Biochemist: The target is the bacterial protein E285: MNGIKALAASLNDLHQQMVLAYTPIVQDIIQSGSQDVQEIEHTLDHLLTCAGHPQGLLLFKSLCRHYYGIDPAAAAQHVHFYREWYEDQESEVRRSG

The starting binder is an antibody Fv: VH: EVQLVQSGAEVKKPGESLKISCKGSGYTFDDYPISWVRQMPGKGLEWMGFIFLEEDVINYAPSFQGQVTISADKSISTAYLQWSSLKASDTAMYYCARLVLLDPETRIDSWGQGTLVTVSS VL: DIQMTQSPSSLSASVGDRVTITCRASQSISSYLAWYQQKPGKAPKLLIYAADNLESGVPSRFSGSGSGTDFTLTISSLQPEDFATYYCQQLRFTPLTFGQGTKVEIK

Folding the sequences together gives this model.
């Protein structure tokens, strides 16, 4: 219920709308057991753009776990992209000004 | 080079339908939402809505909900804005624009040249 | 909806002047703010994104600042090609509203 309430409360948030758009894509990849590396990495790249949002990060992590079962080194590389993008930006105080 | 090329100017009568287009090139079209922006003569910019091309998810500004239809044909890298019954008050310049969703650097970075729609009796 | 209010609505300035345009959001938009320039008969052009990041190819005389609700676009030394209308836009919440615009005219 908290996830549903949080989703409803933030439906006009632009990055939350992106998370909503990618949710069924990520679910389909995981449930089908997809081994399509091009699709998985494409989806991870897009999820990175909204992984600053908590629900976007949850989707990103779940797809990384799936990808880890296929290519652990590539999955770890995407975790490094997340840290470089968001840890550097947090030190620059970009989100709060 | 990122380009958004819009269909040509239109002169229409009230009650007629219209579909204008916006073709993207020089980038992976499906990766970026397309926004539509209205500018009435002598007025400012008004955001009308956008389409998330990956899922065909559409978000309209409240004042445009039910007034226009946003759609796309990804196979030809083209977004559309459509009216079923034009009004004289629809006379305006209409821009399509590429939305870069990149938290926190989200922005509209590329604009079409505009399509002038004139609706008069 | 987030209301974006620009000040002033218009101004007259001379080449070389320092020009300041402000934009106020009706609630916090963090730093999800962009500035655009539009010349008559042309599409808008992105100048500043994320409140203070200069878009590639935009002259360094343009700068942005602010966060939360209060934002500023500054032109440090106005040039002849800078006479245009300037818009802010918030990109945190849909609808992704624009300010009403500020027309910068030659004195």

Where do they meet?

Structural biologist: On a mostly helical target surface that includes L14, H15, M18, Y22, H42 and H46. Binder residues carry HC or LC for heavy or light chain, numbered sequentially along each; unprefixed residues are the target's. All structures and binding changes here are predicted by computer, not measured at the bench.

Biochemist: HC L101, in CDR-H3, touches L14 and M18, and its backbone hydrogen-bonds to T49. Does HC L101Y leave binding better or worse?

Structural biologist: Worse, by prediction. No reliable pose emerges, but tyrosine may be too bulky for this spot.

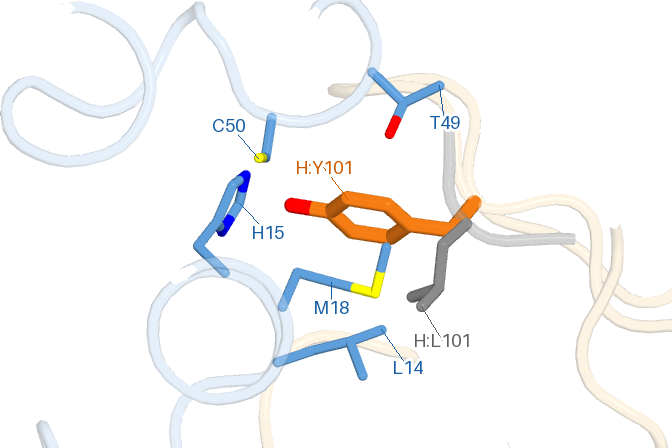
HC L101Y near L14, M18 and T49, with the old side chain gray, the new one orange and target residues blue. Dashes in these pictures mark polar contacts in a single prediction; the text counts only contacts that most of the models share.

Biochemist: LC F93, in CDR-L3, rests against N12 and D13. Is LC F93L worth making?

Structural biologist: Probably not; binding is predicted to fall. The new contacts are uncertain, though leucine may cover this target loop less well.

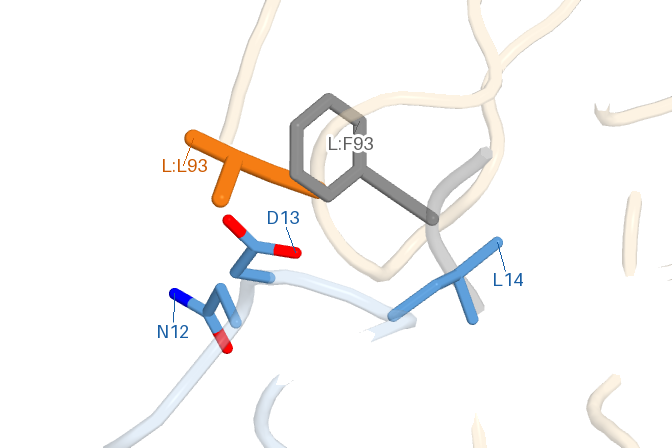
LC F93L beside N12, D13 and L14.

Biochemist: With LC F93N facing that same pair, does the binder hold on as well?

Structural biologist: No, its modelled grip weakens and its placement is unclear. A small amide apparently cannot replace the ring, despite the polar neighbors.

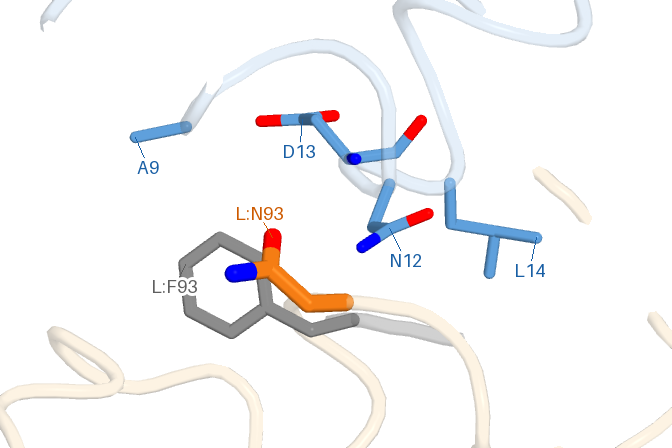
LC F93N with A9, N12, D13 and L14.

Biochemist: HC L99, in CDR-H3, touches L14. Would HC L99Y improve, impair or maintain binding?

Structural biologist: It is expected to impair it. Without a trustworthy pose, crowding around L14 is only a guess.

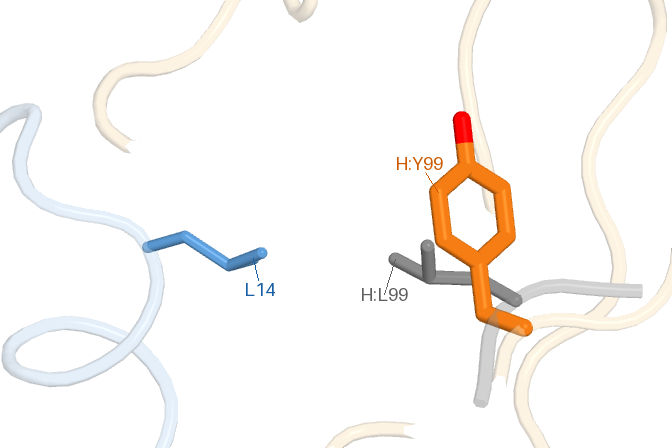
HC L99Y next to L14.

Biochemist: HC D103 lies against H15, with backbone hydrogen bonds to T49 and W85. How does HC D103E change binding?

Structural biologist: It erodes predicted binding, leaving the geometry unresolved. The charge is unchanged, so the extra length may be at fault.

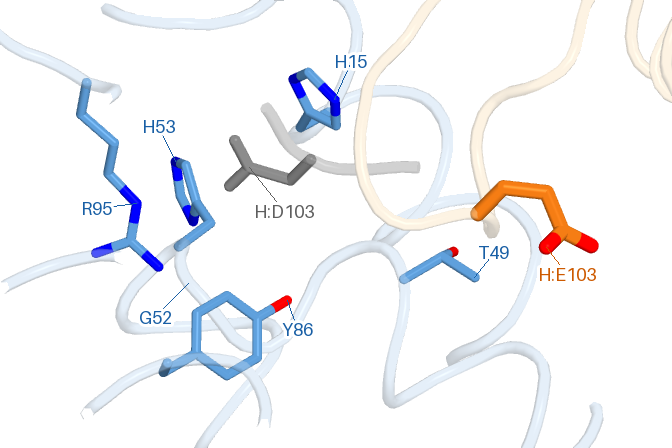
HC D103E overlaid on the earlier design's pose, near H15, T49, H53 and R95.

Biochemist: LC Y32, in CDR-L1, also touches H15. Is LC Y32D bad news?

Structural biologist: Neutral news, computationally. The aspartate finds no steady partner, HC E105 leaves W85 and HC T106 loses its bond to H15. A new salt bridge from LC R92 to D13 may compensate. The starting sequence remains the working design.

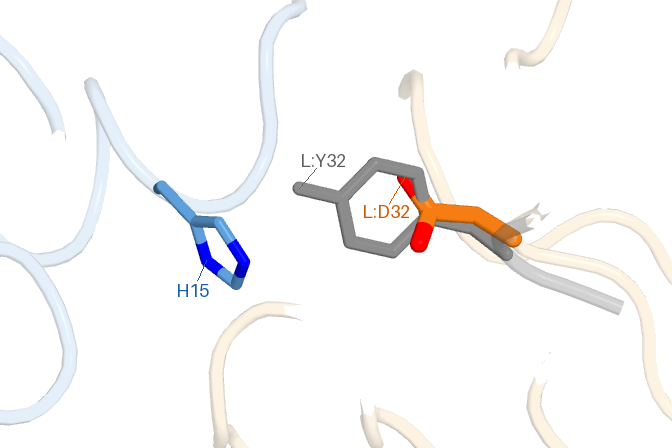
LC Y32D beside H15.

Biochemist: LC T94 hydrogen-bonds to Q17 and the backbone of N12. Better or worse with LC T94R?

Structural biologist: Predicted binding is worse, with no dependable pose. Arginine probably cannot reproduce threonine's short-range bonds.

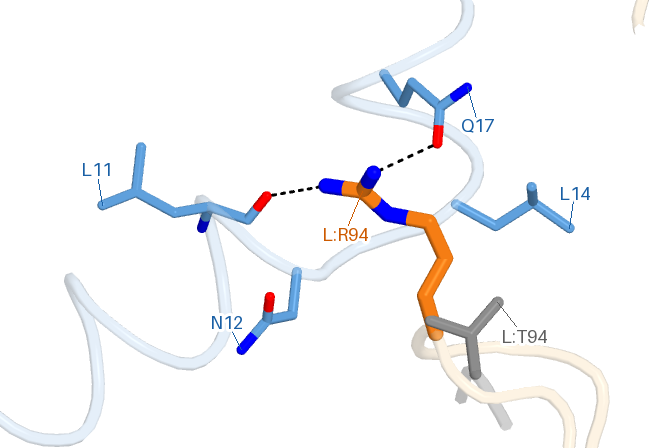
LC T94R among L11, N12, L14 and Q17.

Biochemist: HC T106, in CDR-H3, hydrogen-bonds to H15. Is HC T106Q a worthwhile swap?

Structural biologist: Probably not; a drop in binding is expected. Its contacts cannot be assigned, but glutamine may be too long here.

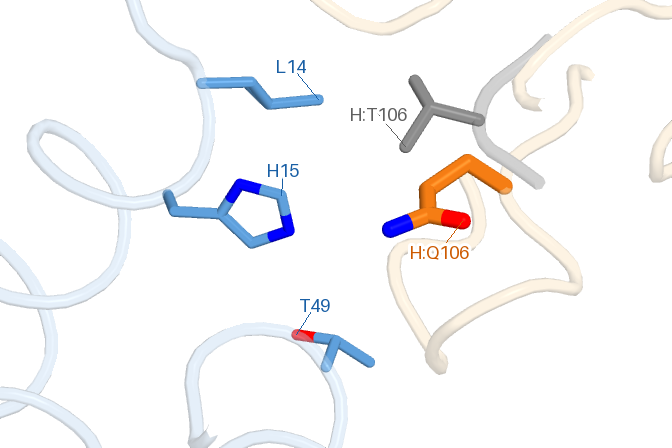
HC T106Q near L14, H15 and T49.

Biochemist: Back to LC F93, against N12 and D13. Does the LC F93H design hold on as well?

Structural biologist: No, less well in the prediction, and its pose is doubtful. With leucine and asparagine also falling short, the position seems to prefer a large, nonpolar ring.

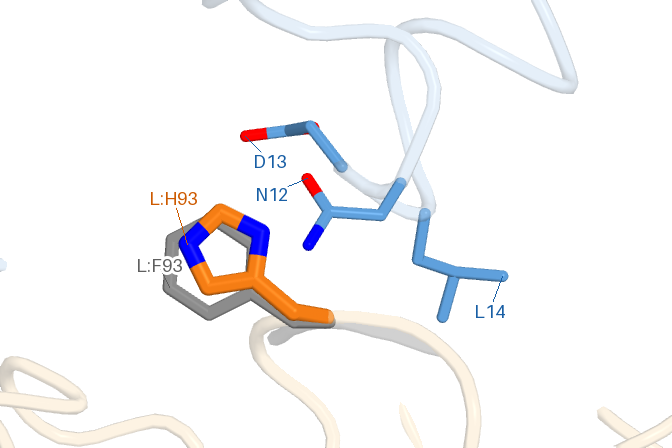
LC F93H overlaid on the earlier design's pose, beside N12, D13 and L14.

Biochemist: HC P104, in CDR-H3, only grazes Q89. What is your estimate for HC P104Y?

Structural biologist: It improves predicted binding and joins the working design. Tyrosine hydrogen-bonds to S91 and lies along S91, R94 and R95. HC D103 gains a salt bridge to R95 and trades packing against H15 for a backbone hydrogen bond. The ring probably helps by reaching a helix that proline could not.

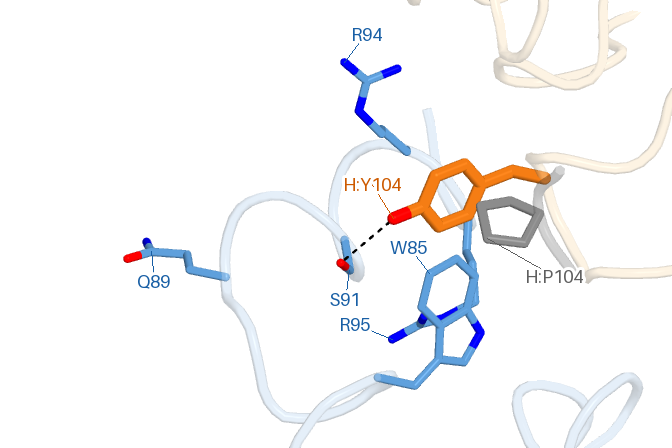
HC P104Y with Q89, S91, R94 and R95.

Biochemist: LC R92 now has a salt bridge to D13 and a backbone bond to L14. What does LC R92K do?

Structural biologist: It leaves modelled binding about as is, so arginine stays. Lysine keeps the backbone bond but loses the bridge, while LC G68 gains a backbone bond to G97. The bridge may be dispensable, or its loss offset.

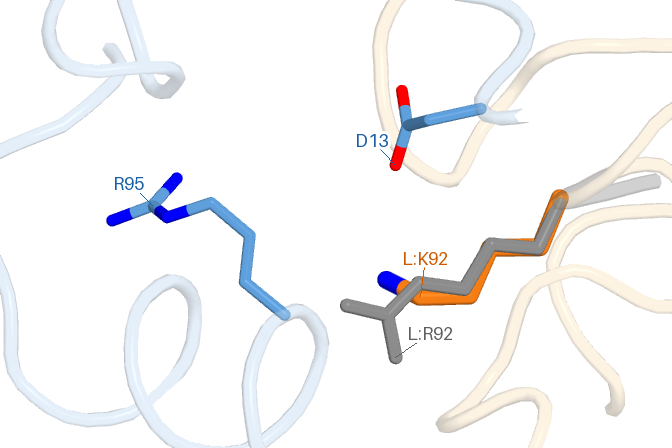
LC R92K with D13 and R95.

Biochemist: HC L101 still touches L14 and M18. Is HC L101I bad news?

Structural biologist: No, good news: computed binding rises, and the swap is kept. Isoleucine holds both contacts and adds H15, while LC Y32 meets R95. Given the tyrosine result, a compact, branched shape seems to fit best.

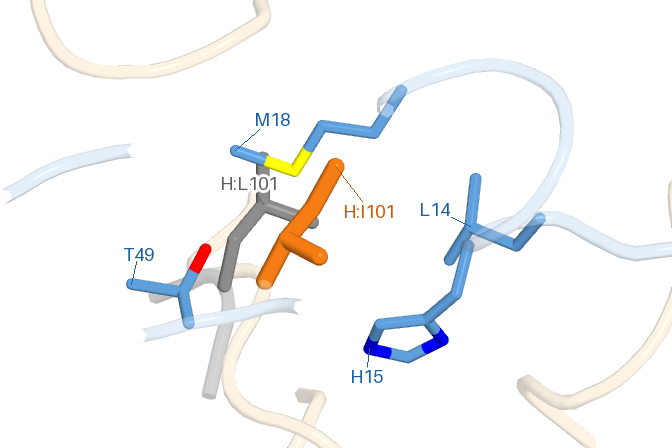
HC L101I among L14, H15, M18 and T49.

Biochemist: HC E54, in CDR-H2, touches Y22 and H42, hydrogen-bonding to the latter. Better or worse with HC E54Y?

Structural biologist: Far better, by prediction, and it enters the working design. Tyrosine nestles among Y22, I25, H42 and H46 and hydrogen-bonds to T43. Nearby, HC F52 gains contact with H46, HC E55 with M18, and HC D31 bonds to H42. The ring probably fills this largely aromatic patch, with its hydroxyl as an anchor.

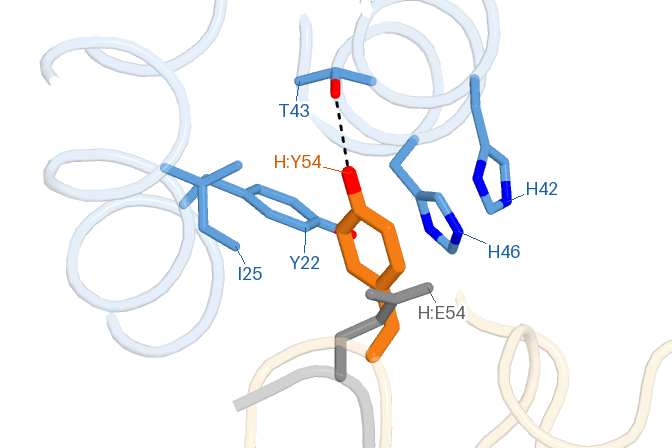
HC E54Y with Y22, I25, H42, T43 and H46.

Biochemist: HC D103 now bridges to R95, touches Y86, hydrogen-bonds to H53, and makes backbone bonds to H15 and T49. Is HC D103G worth it?

Structural biologist: Probably not; binding is predicted to fall. Only the H15 bond survives, HC Y104 loses packing against S91 and R94, and HC Y54 leaves I25. Since glutamate also fared worse earlier, aspartate's charge and length may both matter.

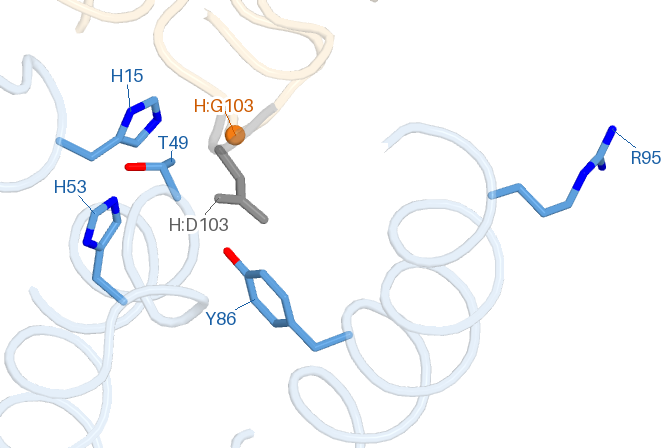
HC D103G near H15, T49, H53, Y86 and R95.

Biochemist: HC D31, in CDR-H1, touches and hydrogen-bonds to both H42 and H46. Does HC D31T hold on as well?

Structural biologist: No, its predicted hold is far weaker. Threonine merely rests against H46, and HC F52 and HC E55 shift partners. The carboxylate probably engages both histidines in a way one hydroxyl cannot.

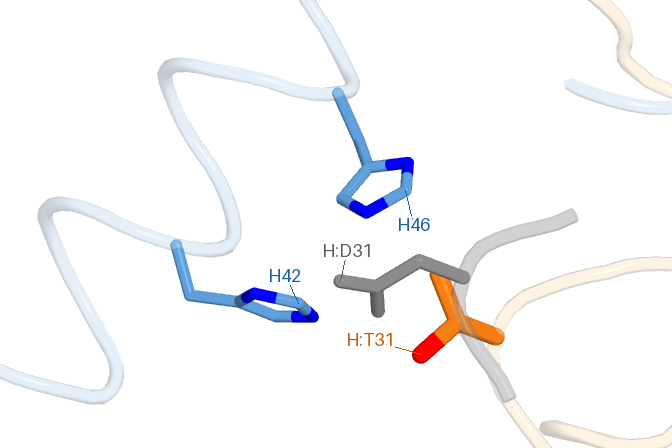
HC D31T beside H42 and H46.

Biochemist: HC Y54 contacts Y22, I25, H42 and H46 and bonds to T43. Would HC Y54L improve, impair or maintain binding?

Structural biologist: It is expected to impair it greatly. Leucine keeps only Y22 and H46, and neighboring contacts rearrange. Hydrophobicity alone seems insufficient without tyrosine's reach and hydroxyl.

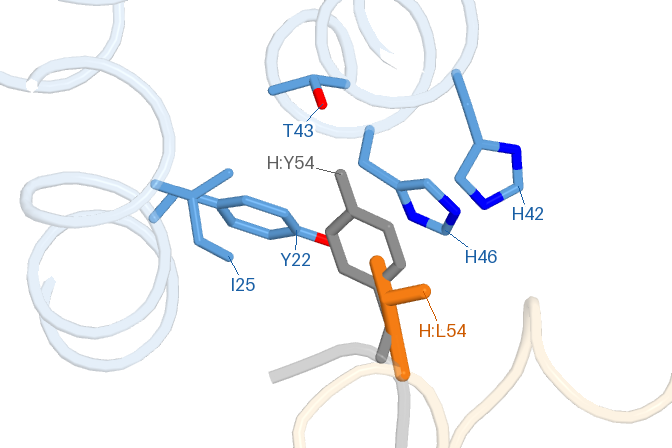
HC Y54L with Y22, I25, H42, T43 and H46.

Biochemist: Which design comes out best overall?

Structural biologist: The one carrying HC E54Y, HC L101I and HC P104Y. It is predicted to bind far better than the start, with a confidently modelled interface: VH: EVQLVQSGAEVKKPGESLKISCKGSGYTFDDYPISWVRQMPGKGLEWMGFIFLYEDVINYAPSFQGQVTISADKSISTAYLQWSSLKASDTAMYYCARLVILDYETRIDSWGQGTLVTVSS VL: DIQMTQSPSSLSASVGDRVTITCRASQSISSYLAWYQQKPGKAPKLLIYAADNLESGVPSRFSGSGSGTDFTLTISSLQPEDFATYYCQQLRFTPLTFGQGTKVEIK

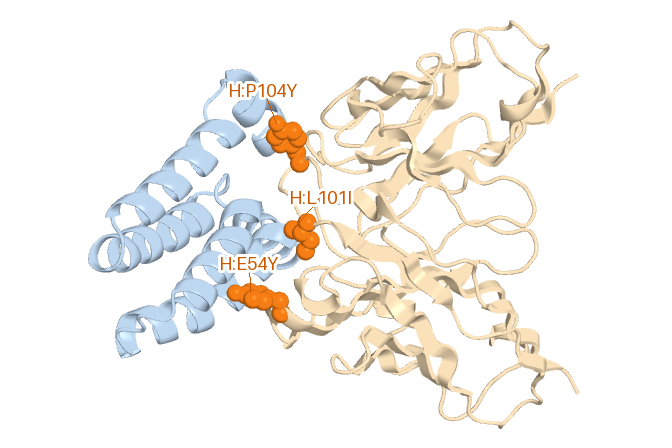
The whole final complex, with the target pale blue, the binder pale orange and the changed side chains as orange spheres.

Biochemist: So what does this target want from a binder?

Structural biologist: The predictions favor tyrosine at HC 54 and aspartate at HC 31 around H42 and H46, where the largest effects appear. In CDR-H3, they favor isoleucine at HC 101 against L14, H15 and M18, aspartate at HC 103 for H53 and R95, and tyrosine at HC 104 along S91, R94 and R95. By the target's N12 loop, they prefer phenylalanine at LC 93 and threonine at LC 94, while LC 32 and LC 92 each tolerate the one swap tried.

They argue against tyrosine at HC 99 or HC 101, longer side chains at HC 103, HC 106 or LC 94, and giving up the aspartates at HC 31 and HC 103 or the large rings at HC 54 and LC 93.